Client: Which surface of the target, a phospholipid N-methyltransferase from a Crocinitomicaceae bacterium, does this minibinder cover?

Consultant: A largely hydrophobic patch formed by several helices and neighbouring loops. Every structure and outcome here is computed, not measured.

Client: The target sequence is: MSKSNFINELVKNENQIGAIAPSSKYLAQKMLAKIDFSTDLNIVELGPGTGVFTSKLLKRMSPNSKLLSLELNPYFASKIRKSVQDSRFQIRCDSAENINTVLKQTQFLKVDYIISSLPLAVLPTRLKLRIINECKLALGTEGGFIQFQYSLNAKDLLYKKFSSVDITFTPLNLPPAFVYHCSF

The starting binder is: DDDDDDDLEKKAELLMAIQDLLDWLKGLVNKPLSPATKALVTAIANAIRAIYEKKFPPDFDIDKIYPGLGDDDDDDGFNVLGIVDDILAKVKAQ

Folding the sequences together gives this model.
Amino acid sequence: MSKSNFINELVKNENQIGAIAPSSKYLAQKMLAKIDFSTDLNIVELGPGTGVFTSKLLKRMSPNSKLLSLELNPYFASKIRKSVQDSRFQIRCDSAENINTVLKQTQFLKVDYIISSLPLAVLPTRLKLRIINECKLALGTEGGFIQFQYSLNAKDLLYKKFSSVDITFTPLNLPPAFVYHCSF
Amino acid sequence: DDDDDDDLEKKAELLMAIQDLLDWLKGLVNKPLSPATKALVTAIANAIRAIYEKKFPPDFDIDKIYPGLGDDDDDDGFNVLGIVDDILAKVKAQ
């Protein structure tokens, strides 16, 4: 059982906690697999961290698509800004709760998808509620919110905030992950 | 200067991994667990506590990594150790 083997390795090697970071290309592929890249898209990425999803999005996006990332950690934001040279891409070092202010500042008028790597299970409750509410406002009536987590802890919150929530499971990730596709 | 930035970047990566692992453990303890799985969850939660306390002592300013996150006056603010305690309590209650 993959979870059991993973737990055993972690316990044996406490310095291996960093190996759990969202480095799995399978998770990234799963999150992006339901996006229709055949059209021009305006995408917002929340919490890109080391930029794994950022680079995969830019490889798939059309020349007229746009990607805006919000990253609260200044070291991750700086690293991504230096490594990503693409005219379709912008990044702001800011809290995801400020998404609508950043959209105005960057003239990012329509958002088709929000791709979130935010750690909802450990964020303060007031902050994650503000972030989700602001994301809903940014998406309007037609956009999609895509979130991964390593648990179903966000299920009830997302069901309350969105009319449609489709949960898929990616067993090839370590630890296995759940991908939430949320819409109105 | 550069050494301090490298240390903060490593702490950010470590905190990212801790956050993901806590998410996973919170999910595991929401359902009944076998005695073997309880022991492993307990071991992992205790390892997280030990590593976090070593790398993020009480005087560490979390705003250096996540500006604005550590000054929340809200009772449900950012709280790795509180989440660890909740996980351990749920294991014990089973």

Each variant is compared with the baseline, the best design so far. Rate M16Q/W24F: helps, hurts, or neutral? In the binder's first helix, M16 rests on target F76, and W24 on target K3, F6 and P175.

Consultant: It is predicted to hurt, leaving no reliable pose. Both mutations may weaken hydrophobic packing, but their effects can't be separated.

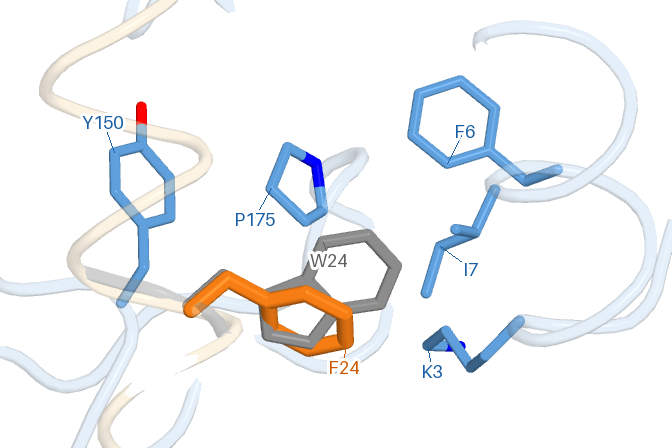
W24F near target F6, Y150 and P175, with the old side chain gray, the new one orange and target residues blue. Here and below, any dashes link polar atoms that lie close in one sampled model; some don't hold up in repeat predictions, and the text doesn't count them.

Client: Does L69M push affinity up or down? Binder loop residue L69 lies against target P124.

Consultant: Neither, by prediction. Methionine meets target L72 and L127 instead, perhaps trading one hydrophobic contact for a comparable one.

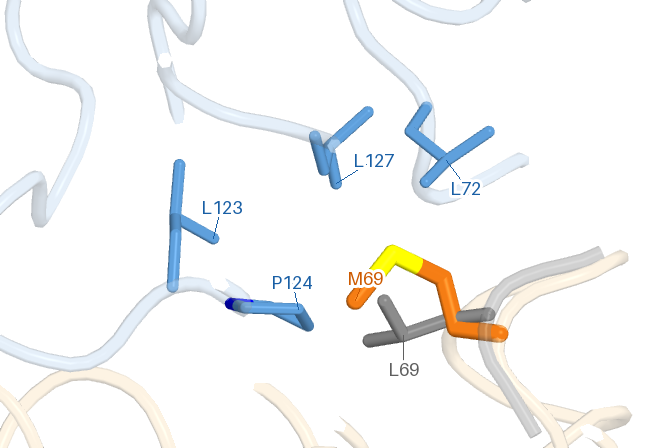
L69M beside target L72, P124 and L127.

Client: How does Y66I/D72N alter recognition? In the binder's loop, Y66 packs against target L72, while D72 grazes target P124 and R126.

Consultant: Predicted recognition worsens greatly, and the binder's placement becomes uncertain. Losing the aromatic ring, the negative charge near the arginine, or both could be responsible.

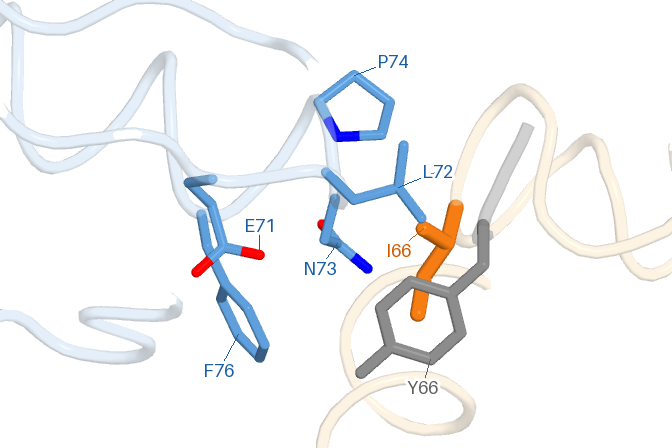
Y66I, laid onto the earlier pose, near target L72, N73 and P74.

Client: Rate L69I, again replacing the binder leucine on target P124.

Consultant: Neutral in the model. Isoleucine only brushes target L72 and L127, and binder D23 loses a backbone hydrogen bond to target S151. The loop position seems tolerant.

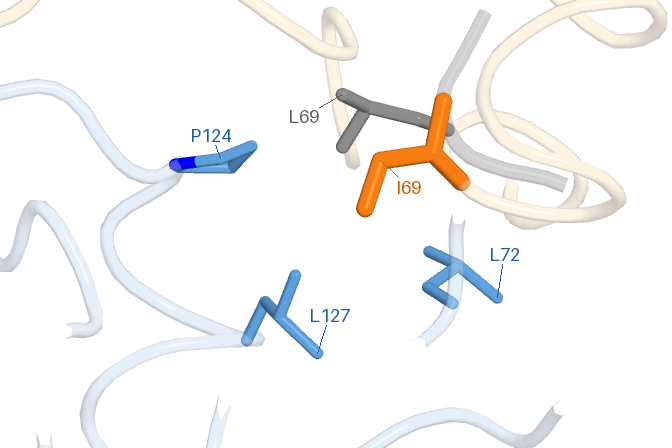
L69I with target L72, P124 and L127.

Client: Up or down for I83Q? I83, in the binder's third helix, contacts target V122.

Consultant: Predicted affinity goes down, with no dependable pose. A polar amide is probably a poor partner for valine.

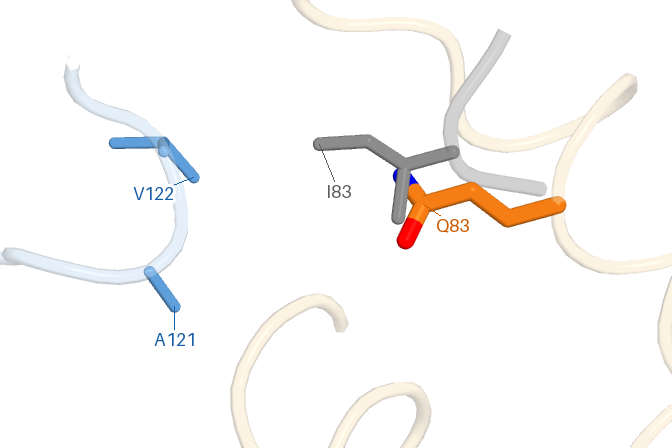
I83Q near target A121 and V122.

Client: What does E13D/D23N do to recognition? In the binder's first helix, E13 leans on target F76. D23 touches target A121, Q149 and Y150, and hydrogen-bonds to S151 and the Y150 backbone.

Consultant: Modelled recognition worsens, and no convincing pose emerges. Aspartate has less reach than glutamate, and asparagine could disturb those hydrogen bonds; either might matter.

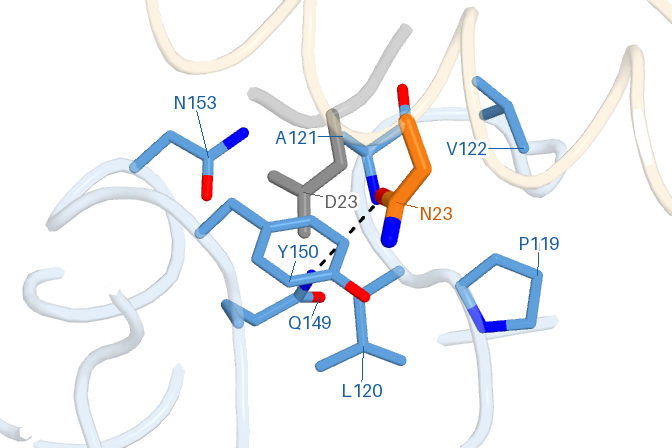
D23N among target A121, Q149 and Y150.

Client: Rate I65V. This binder loop isoleucine only skims target L72, N73 and P74.

Consultant: It hurts, by prediction, and the pose is unresolved. Such light contacts hardly explain that, though valine may be too short to support the loop.

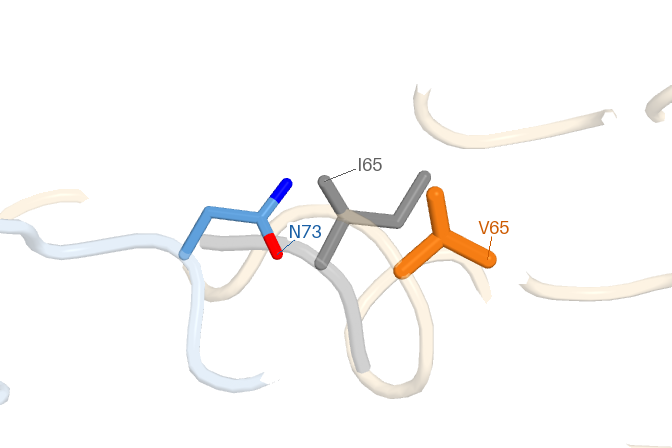
I65V next to target N73.

Client: Which way does D20Y move affinity? D20, in the binder's first helix, sits against target Y150.

Consultant: Up, the prediction says. Tyrosine keeps that contact, adds target P22, P119 and F148, and hydrogen-bonds to the S117 backbone. The ring likely fills a hydrophobic pocket that suits aspartate poorly, while its hydroxyl finds a polar partner. D20Y joins the baseline.

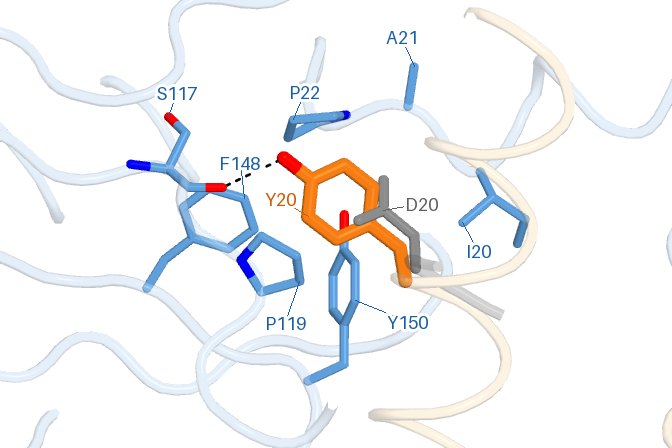
D20Y amid target P22, S117, P119, F148 and Y150.

Client: How does D86A affect recognition? D86, in the binder's third helix, has no lasting target contact.

Consultant: Computed recognition is essentially unchanged. Alanine makes none either, so this position probably lies outside the interface.

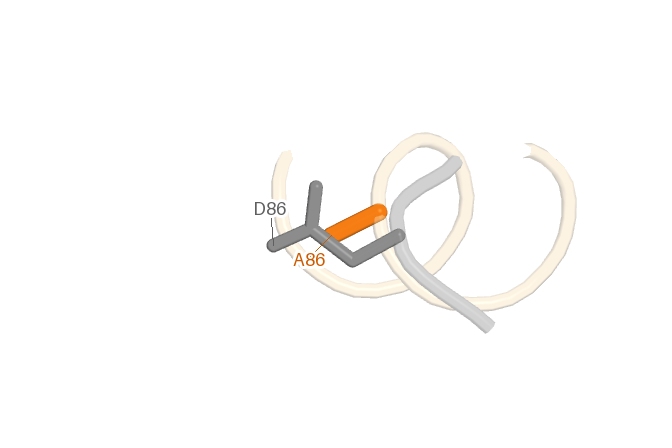
D86A, with no target residue close enough to draw.

Client: Rate A17K. A17, in the binder's first helix, packs against target I17.

Consultant: Neutral, as modelled. Lysine finds no stable partner and the pose shifts, with binder L21 losing target L10 and I17, and binder L40 losing target I7. Those losses don't explain the level outcome.

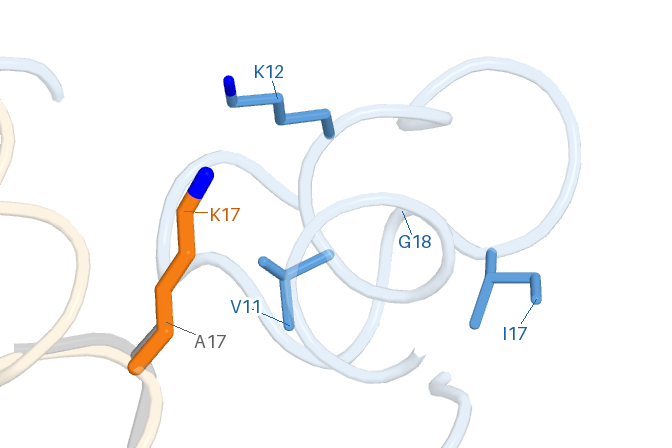
A17K near target V11, K12, I17 and G18.

Client: Does L69Y raise or lower affinity? Binder L69 still rests on target P124.

Consultant: Neither, it seems from the prediction. Tyrosine settles on target L127. As with methionine and isoleucine, an alternative hydrophobic contact apparently suffices, so leucine stays.

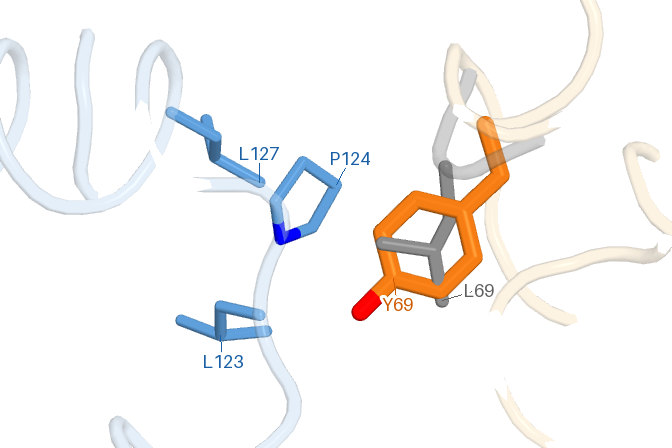
L69Y beside target L123, P124 and L127.

Client: How does A12G change recognition? A12, in the binder's first helix, touches target F76.

Consultant: Predicted recognition improves. Glycine merely grazes target N73 and F76; binder D5 gains a hydrogen bond to target Y75, while binder I65 loses its backbone bond to target N73. Glycine usually destabilises helices, but removing the methyl may ease a tight fit. A12G is carried forward.

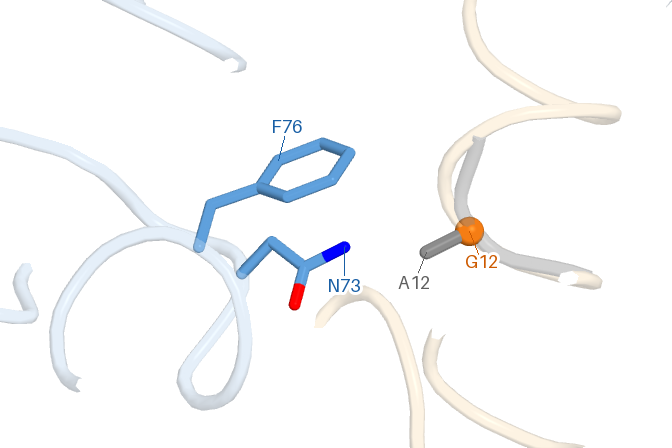
A12G facing target N73 and F76.

Client: Rate L22N/I83M. Binder L22, in the first helix, brushes target V122, and binder I83 packs against it.

Consultant: The model says it hurts. Both contacts persist, so they don't explain the drop. Asparagine may suit this hydrophobic spot poorly, or methionine may fit less snugly; neither is isolated.

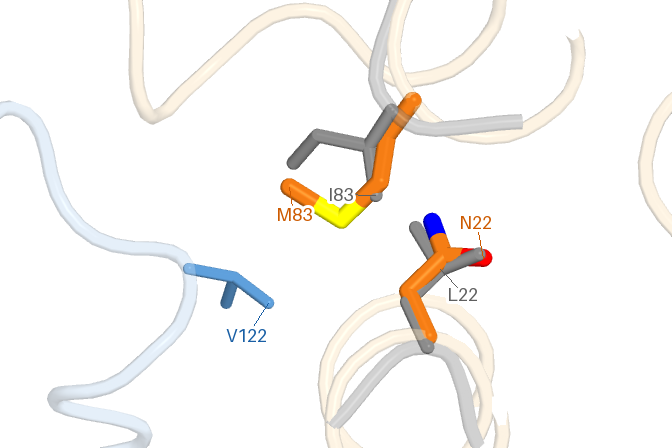
I83M and L22N around target V122.

Client: I'd welcome your opinion on whether Q19M pushes affinity up or down. Q19, in the binder's first helix, lies on target P119 and V122.

Consultant: Up, by prediction, although binder D5 loses its hydrogen bond to target Y75. Methionine keeps both of glutamine's partners, and a nonpolar chain of similar length likely matches proline and valine better. Q19M enters the baseline.

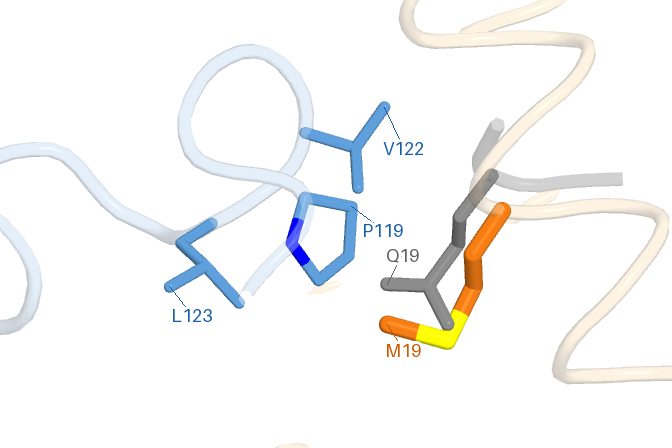
Q19M against target P119, V122 and L123.

Client: How does A17G/I65L alter recognition? Binder A17 contacts target I17, and binder I65 lightly touches target L72, N73 and P74.

Consultant: Modelled recognition improves. Glycine just skims target I17 and I20, while leucine packs against target Y75. Binder Y20 adds target A21, and binder L22 now presses on target V122, though binder P67 loses target P74. The helix may settle closer, and leucine may reach where isoleucine and valine cannot. Both mutations are kept, with neither credited alone.

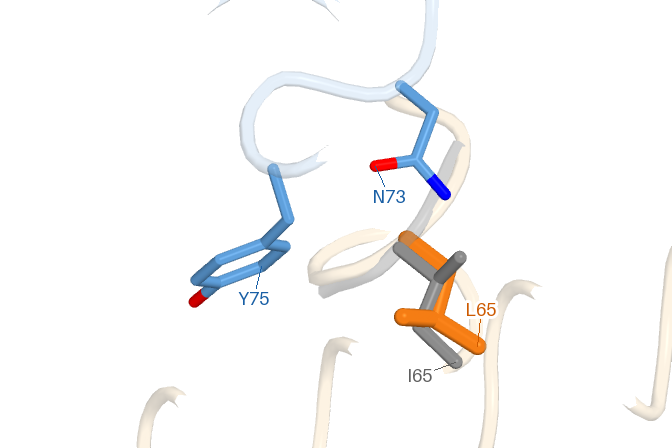
I65L near target N73 and Y75.

Client: Rate D74E. Binder loop residue D74 lies against target R126.

Consultant: Neutral, by prediction. Glutamate keeps the contact and forms a salt bridge, but a pairing in a flexible, acidic loop may add little. Aspartate stays.

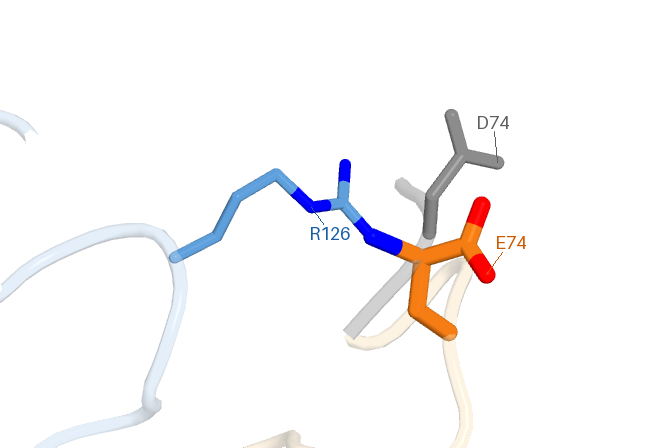
D74E beside target R126.

Client: Which design comes out best overall?

Consultant: The one carrying A12G/A17G/Q19M/D20Y/I65L, predicted to be far better than the start, with a confidently modelled interface: DDDDDDDLEKKGELLMGIMYLLDWLKGLVNKPLSPATKALVTAIANAIRAIYEKKFPPDFDIDKLYPGLGDDDDDDGFNVLGIVDDILAKVKAQ

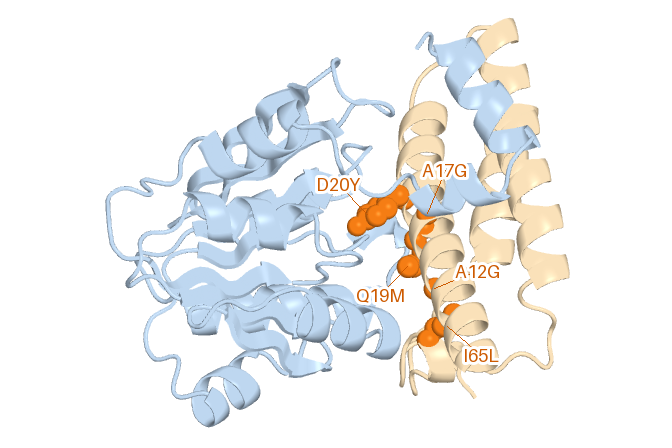
The final complex, with the target pale blue, the binder pale orange and side chains that differ from the start as orange spheres.

Client: So what does this target want from a binder?

Consultant: The predictions favor a first helix that lays nonpolar side chains into the target's hydrophobic patch. That means tyrosine at binder position 20, reaching target P22, F148, Y150 and the S117 backbone, and methionine at 19 on target P119 and V122. They favor glycine at binder 12, facing target F76. Glycine at binder 17 and leucine at 65, the latter on target Y75, are supported only as a pair.

They also favor retaining binder M16 on target F76, W24 on target F6 and P175, Y66 on target L72, and D23 bonded to target Y150 and S151, though that evidence comes from double mutations. Binder position 69 accepts several hydrophobic residues, 74 takes either acid, and 86 tolerates alanine. The changes to avoid, by prediction, are shortening binder 65 to valine and placing polar glutamine at binder 83, where isoleucine meets target V122.